# Designing a nanobody against an ArnR1-like domain

The target is an ArnR1-like winged helix-turn-helix domain-containing protein from Nitrosopumilus sp., possibly just one domain of it. The binding site is largely helical and mixes charged and hydrophobic side chains.

Target sequence: MANPSFERKGVVKIADNLLIKLFEETKGDECESIKIDDIYSRSIISSNSKDETGLKNNVIQHLNELGDITINPKRTEISITPEGISHYKILKRIREEVK

Starting nanobody: QVQLVETGGGLVQTGGSLRLSCKASGRTSGIITMGWFRQAPGKERDFVAKIDLDDGSTTYADSVKGRFTISRDNASNMVYLLMNNLKPEDTAVYYCAAIVSYSDYSYNPEHYFYWGQGTQVTVSS

Predicted complex (target, then binder):
Amino acid sequence: MANPSFERKGVVKIADNLLIKLFEETKGDECESIKIDDIYSRSIISSNSKDETGLKNNVIQHLNELGDITINPKRTEISITPEGISHYKILKRIREEVK
Amino acid sequence: QVQLVETGGGLVQTGGSLRLSCKASGRTSGIITMGWFRQAPGKERDFVAKIDLDDGSTTYADSVKGRFTISRDNASNMVYLLMNNLKPEDTAVYYCAAIVSYSDYSYNPEHYFYWGQGTQVTVSS
Repeated sequence: MANPSFERKGVVKIADNLLIKLFEETKGDECESIKIDDIYSRSIISSNSKDETGLKNNVIQHLNELGDITINPKRTEISITPEGISHYKILKRIREEVK
Repeated sequence: QVQLVETGGGLVQTGGSLRLSCKASGRTSGIITMGWFRQAPGKERDFVAKIDLDDGSTTYADSVKGRFTISRDNASNMVYLLMNNLKPEDTAVYYCAAIVSYSDYSYNPEHYFYWGQGTQVTVSS
């Protein structure tokens, strides 16, 4: 059911990176939008597969389903939402917590 | 975008048992970890138990280990806390909480993205 697979871990990790960059590049301004292709390319390390478009779509869908982003009608740009800002702050806290 | 609702709290005598339920609704597919916290009057919110929804692994606070069991039902988006051998010091408001990312320190309440409204558990002597 809600059993996150191996591929979901990758999606979540890239989505987290993307949300952090989205906040940093917009400075939390909900009115500012960023091109999906640009911010996605800055959020990944690997480009080994022709399935890269599918992974991008899964990452964007994950953020959209959580309510972290707004997608424009042409589906080319995204902006951060208030929920996304809240999640960004928690993600930073998680990453700053050292073992 | 995720709502959590706790049920099953109540008044119980020392040595008794209760089972708390947490129903997750909304955009639940992103939930990675579910946890229970509790807060007694005048105290901070304390970790009780958590379950990783990927592999079902569980972690418990020392004060409840061996007495409490966290479990899940994926079909119903339910997480449960079975509390056995209850003691007066277990009296608290119990909160269900969720993380939608991966965290090594998910006993820290500041890492939880979503919270329920809480359910009161009162253990009388």

Numbering runs sequentially along each chain, not by an antibody scheme. All structures here are predicted, and every binding outcome is computed from them, not measured. Each design is built on and compared with the baseline, the best design so far.

## The aromatic residues of CDR3

What happens on mutating the binder's phenylalanine 113 to tryptophan? The design is predicted to bind much more weakly. Phe113 nestles against target His87, Ile90, Leu91 and Ile94, whereas the mutant has no reliable pose. The larger ring may not fit this mostly hydrophobic patch.

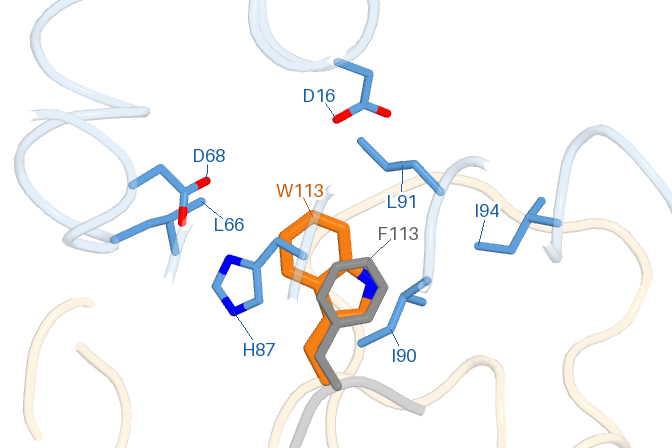
Phenylalanine 113 to tryptophan near target His87, Ile90, Leu91 and Ile94, with the old side chain gray, the new one orange and target residues blue. In every panel, a dashed line is a polar contact in that particular model; the text goes by what most predictions agree on, which may be fewer bonds.

How does tyrosine 102 to arginine fare? Much weaker binding is predicted. Tyr102 lies against target Lys9 and Val12, and with arginine the complex becomes uncertain. A positive charge beside a lysine is plausibly a poor substitute for a flat ring.

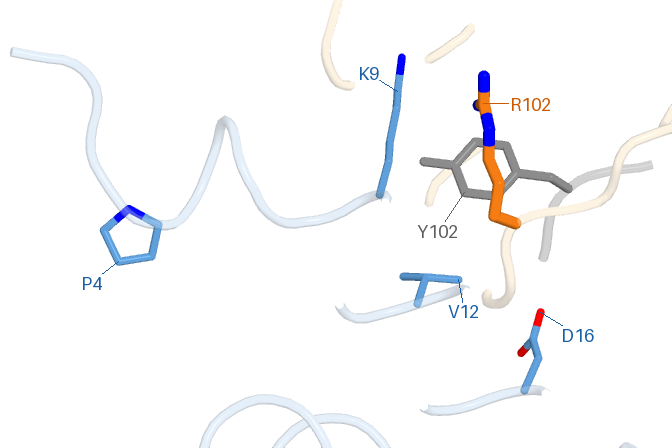
Tyrosine 102 to arginine, with target Lys9, Val12 and Asp16.

## Around the three CDR loops

What follows from combining serine 29 to glutamate, aspartate 54 to glycine and tyrosine 112 to methionine? The set is expected to hurt badly. Ser29 hydrogen-bonds to target Glu65, Asp54 has no stable partner, and Tyr112 grazes target Ile90. No dependable pose emerges afterward. Glu29 might repel Glu65, but its effect is not isolated.

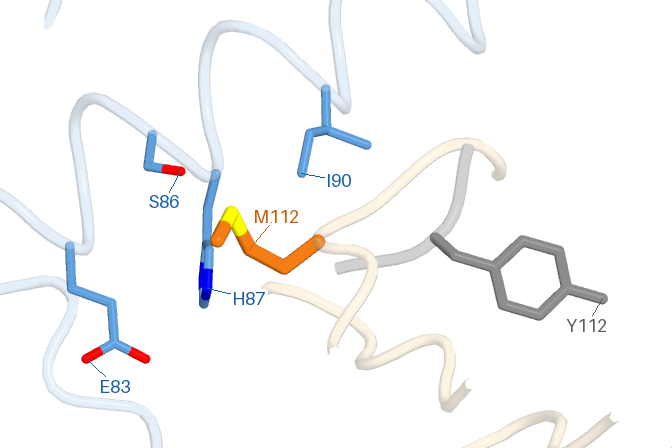
Tyrosine 112 to methionine, overlaid on the earlier pose, near target His87 and Ile90.

What does leucine 53 to proline do in CDR2? This design is predicted to bind far more weakly. Leu53 has no lasting target contact and Pro53 only brushes target Arg8, while the binder's Tyr114 stops resting against target His87. The contacts explain little, though proline may distort the loop.

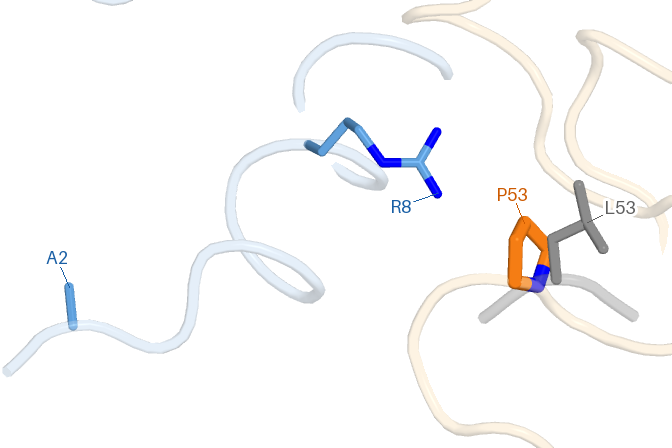
Leucine 53 to proline, with target Ala2 and Arg8.

And glycine 30 to threonine, in CDR1? The design is predicted to bind more tightly and becomes the baseline. Gly30 only skims target His62, but Thr30 sits against target Glu65 and Leu66, and both it and the binder's Ser29 gain backbone hydrogen bonds to target Arg8. A small branched side chain probably fills spare room and steadies the loop.

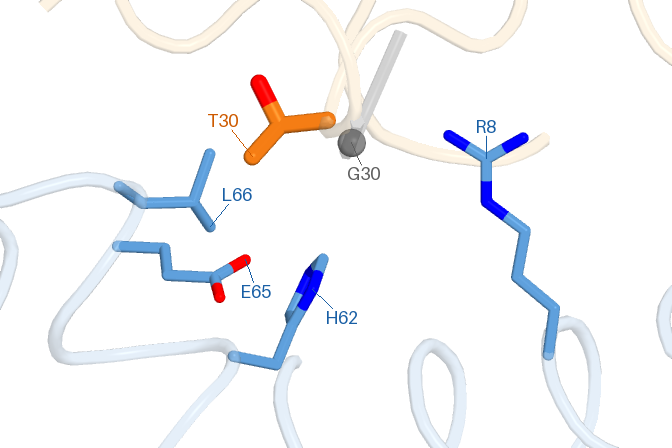
Glycine 30 to threonine, with target Arg8, His62, Glu65 and Leu66.

How do isoleucine 32 to leucine, tyrosine 112 to leucine and phenylalanine 113 to isoleucine work together? Predicted binding is much weaker, with no trustworthy pose. Ile32 and Tyr112 make only glancing contact with target Arg8 and Ile90, respectively. Losing the well-seated Phe113 ring is therefore the likeliest cause, though unproven.

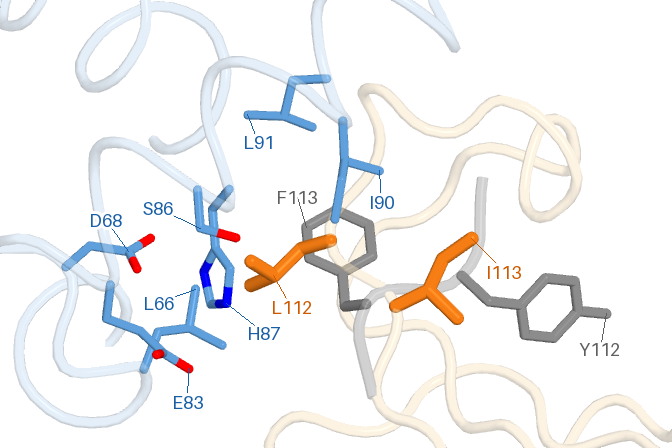
Phenylalanine 113 to isoleucine and tyrosine 112 to leucine, overlaid on the earlier pose, near target His87, Ile90 and Leu91.

What about aspartate 54 to asparagine, tyrosine 102 to histidine and phenylalanine 113 to valine? Together they are expected to hurt greatly, and the binder cannot be placed with confidence. In this baseline Asp54 forms a salt bridge with target Arg8. The mutations remove that charge and shrink the side chains facing target Val12 and Ile90, so any could be responsible.

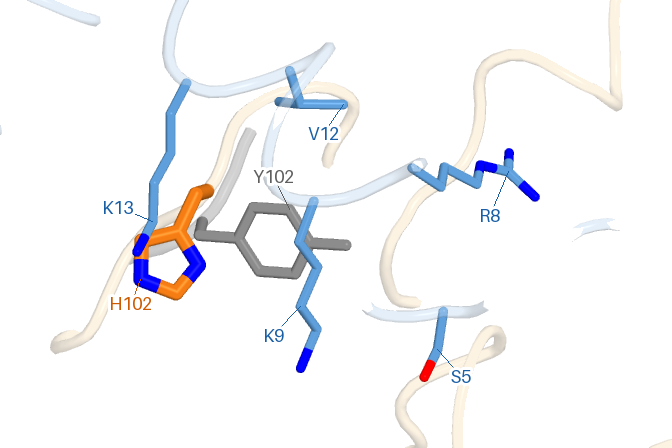
Tyrosine 102 to histidine, with target Arg8, Lys9 and Val12.

What comes of isoleucine 31 to asparagine, tyrosine 102 to aspartate and tyrosine 105 to aspartate? The prediction is much weaker binding and no settled pose. In the baseline, Ile31 makes a backbone hydrogen bond to target Arg8, Tyr102 covers target Lys9 and Val12, and Tyr105 meets target Glu97 and Lys99. Aspartates offer little packing surface, and Asp105 may also repel Glu97.

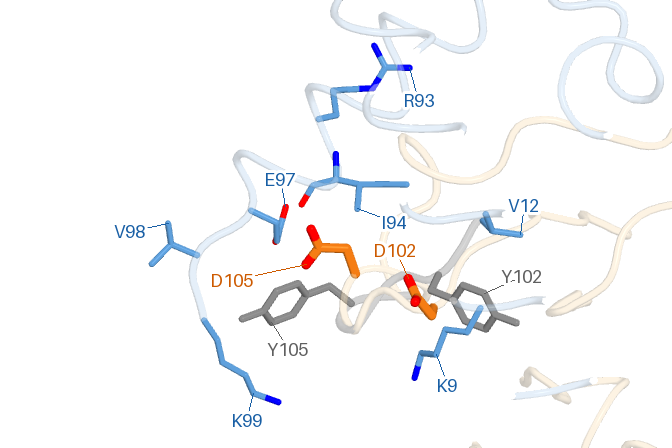
Tyrosines 102 and 105 to aspartate, overlaid on the earlier pose, with target Lys9, Val12, Glu97 and Lys99.

How does a design with aspartate 54 to phenylalanine, serine 101 to lysine and tyrosine 102 to glutamine compare? It is predicted to bind much more weakly, and its placement is unresolved. It gives up the side chains that pair with target Arg8, hydrogen-bond to target Asp16 and cover target Val12. Lysine could complement Asp16 but may be too long; the mutations cannot be judged separately.

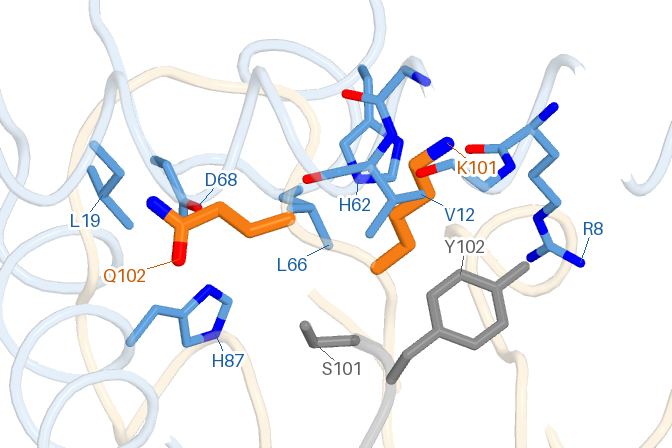
Tyrosine 102 to glutamine and serine 101 to lysine, overlaid on the earlier pose, near target Lys9, Val12 and Leu66.

## The patch around target Ile90

What is the effect of phenylalanine 113 to threonine alone? It is expected to hurt. Thr113 keeps contact with target Ile90 but not His87, Leu91 or Ile94. The binder's Val100 and Ser101 now reach His87, yet Glu110 loses its hydrogen bond to target Arg93, and Tyr114 loses those to target Glu83 and His87. Threonine seems too small to span the patch.

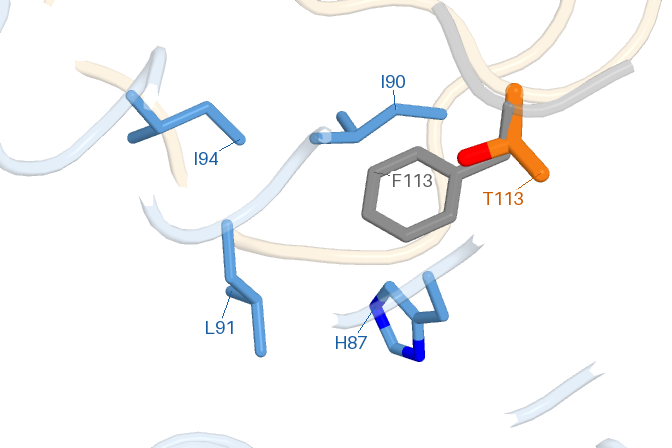
Phenylalanine 113 to threonine, with target His87, Ile90, Leu91 and Ile94.

What if threonine 30 to glycine joins isoleucine 32 to tyrosine and phenylalanine 113 to asparagine? Far weaker binding is predicted. Gly30 gives up the threonine's close contacts, Asn113 retains target His87 and Ile90 but not Leu91 or Ile94, and the binder's Ser101 releases target Asp16. New contacts, including Tyr32 against target Val12, apparently cannot compensate.

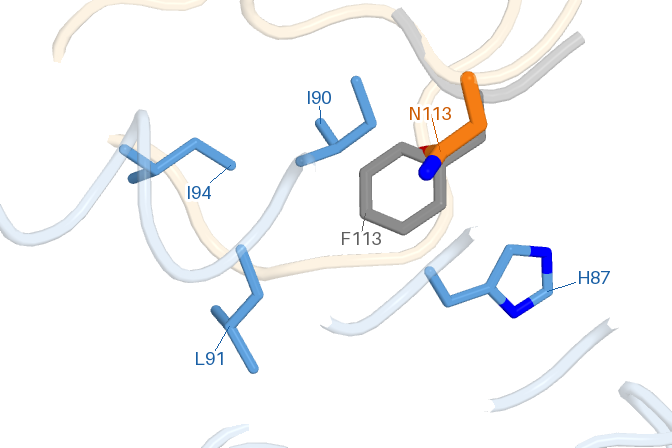
Phenylalanine 113 to asparagine, with target His87, Ile90, Leu91 and Ile94.

## Charged and polar contacts

How does aspartate 54 to glutamine perform by itself? The mutation is expected to hurt severely. The salt bridge with target Arg8 dwindles to a faint touch, and the binder's Phe113 slips off target Ile94. This suggests the negative charge helps hold the whole pose.

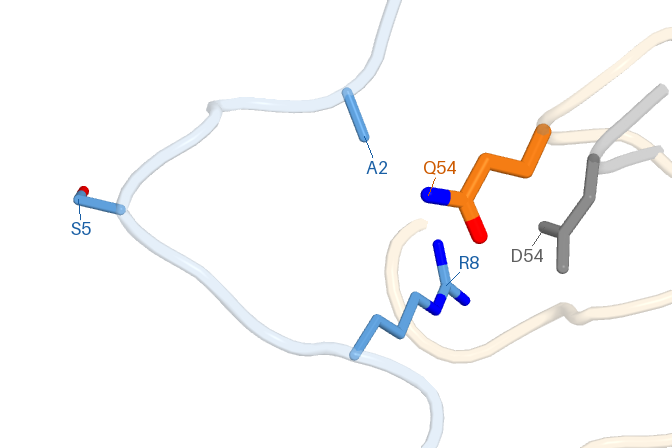
Aspartate 54 to glutamine, with target Ala2, Ser5 and Arg8.

Where do threonine 33 to serine, valine 100 to arginine and serine 101 to threonine lead? The design is predicted to bind much more weakly. Position 33 stays without a steady partner. Arg100 keeps valine's contact with target Leu66, adding hydrogen bonds to its backbone and to target His87, plus a salt bridge to target Asp68. Thr101 keeps the bond to target Asp16 and reaches target Leu91. The binder's Gln1 leaves target Leu66 and Gly67, but the contacts do not readily explain so large a drop.

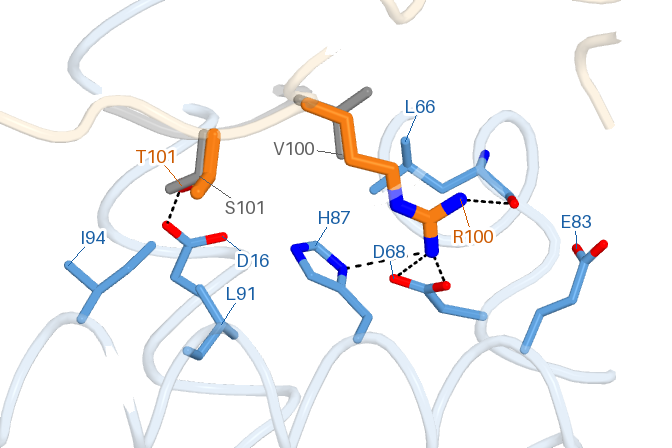
Valine 100 to arginine and serine 101 to threonine, with target Asp16, Leu66, Asp68, His87 and Leu91.

## CDR3 along the target's C-terminal helix

What results from asparagine 108 to serine, glutamate 110 to aspartate and tyrosine 112 to phenylalanine? Weaker binding is predicted. Asp110 preserves the contacts with target Arg93, and Phe112 still just grazes target Ile90. Ser108, however, lacks asparagine's hydrogen bond to target Glu97, and the binder's Tyr105 lets go of target Glu97 and Lys99. Position 108 is a plausible cause, but is not isolated here.

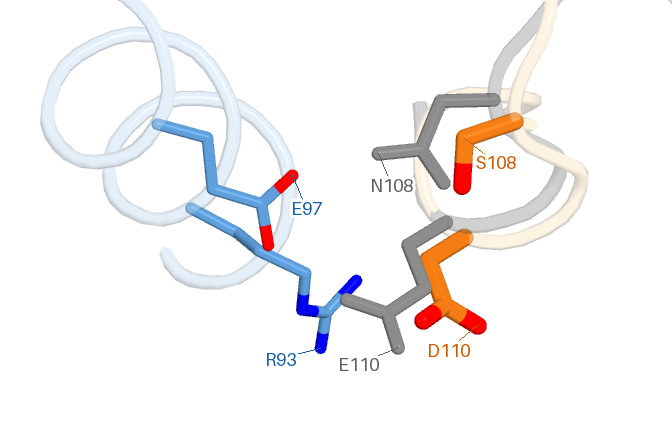
Glutamate 110 to aspartate and asparagine 108 to serine, with target Arg93 and Glu97.

And asparagine 108 to aspartate alone? This is expected to hurt. A hydrogen bond to target Glu97 gives way to neighboring negative charges, which probably repel. The binder's Tyr105 also loses target Lys99.

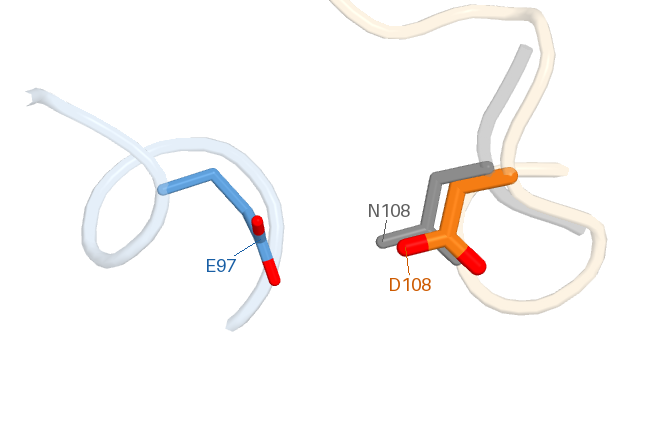
Asparagine 108 to aspartate, with target Glu97.

What does histidine 111 to lysine bring? The design is predicted to bind far more weakly. Lysine still lies against target Arg93, Ile94 and Glu97, but lacks histidine's hydrogen bond to Glu97. The binder's Thr30 loses target Glu65, and Tyr105 loses target Lys99. A compact ring may fit better than a flexible positive chain next to Arg93.

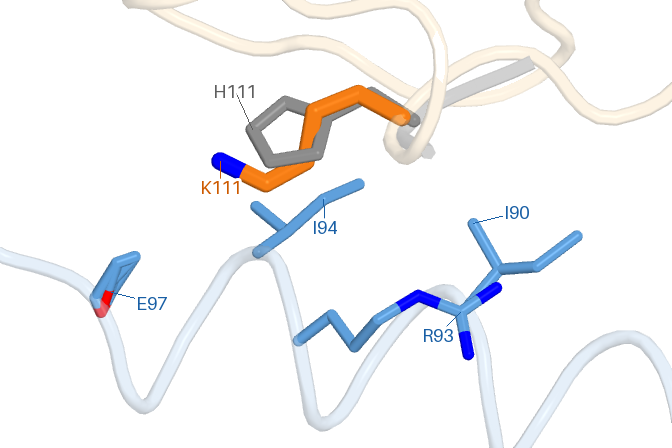
Histidine 111 to lysine, with target Arg93, Ile94 and Glu97.

How do serine 101 to threonine, serine 103 to asparagine and tyrosine 112 to valine fare together? They are expected to help, and this design becomes the baseline. Thr101 keeps the hydrogen bond to target Asp16 and adds contact with target Leu91, plausibly through its methyl group. Asn103 stays against target Ile94, Val112 remains marginal beside target Ile90, and the binder's Tyr105 trades target Lys99 for Val98. No single mutation can take the credit, and Thr101 also appeared in a design predicted to be much weaker.

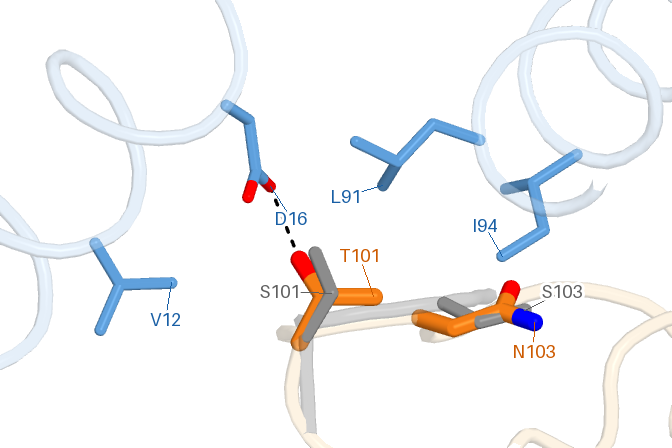
Serine 101 to threonine and serine 103 to asparagine, with target Val12, Asp16, Leu91 and Ile94.

## What this target wants

The best design carries Thr30, Thr101, Asn103 and Val112. It has a confidently modelled interface and is predicted to bind much more tightly than the starting nanobody.

Final sequence: QVQLVETGGGLVQTGGSLRLSCKASGRTSTIITMGWFRQAPGKERDFVAKIDLDDGSTTYADSVKGRFTISRDNASNMVYLLMNNLKPEDTAVYYCAAIVTYNDYSYNPEHVFYWGQGTQVTVSS

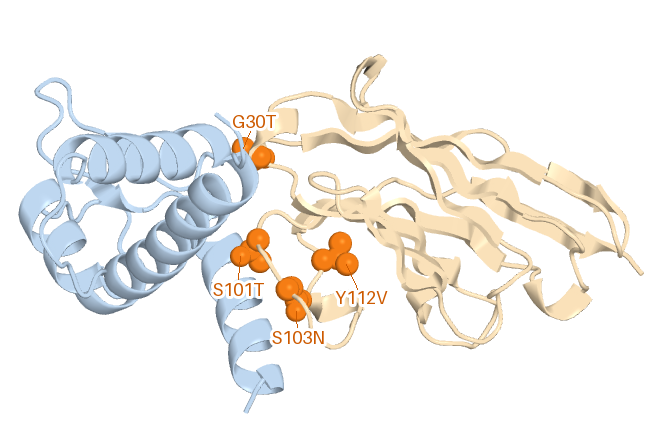
The final complex, with the target pale blue, the binder pale orange and side chains that differ from the start as orange spheres.

In CDR3, the predictions favor phenylalanine at 113 across target His87, Ile90, Leu91 and Ile94, tyrosine at 102 over target Lys9 and Val12, and histidine at 111 beside target Arg93 and Glu97. A small hydroxyl side chain at 101 suits target Asp16, Tyr114 bonds to target Glu83 and His87, and position 112 need not be aromatic. In the other loops, they favor threonine at 30 against target Glu65 and Leu66, with the CDR1 backbone and a negative Asp54 holding target Arg8.

They argue against enlarging or shrinking Phe113, neutralizing Asp54, and placing proline at 53, arginine at 102, lysine at 111 or aspartate at 108, next to target Glu97. Extra polar contacts, like those of Arg100, do not guarantee tighter predicted binding.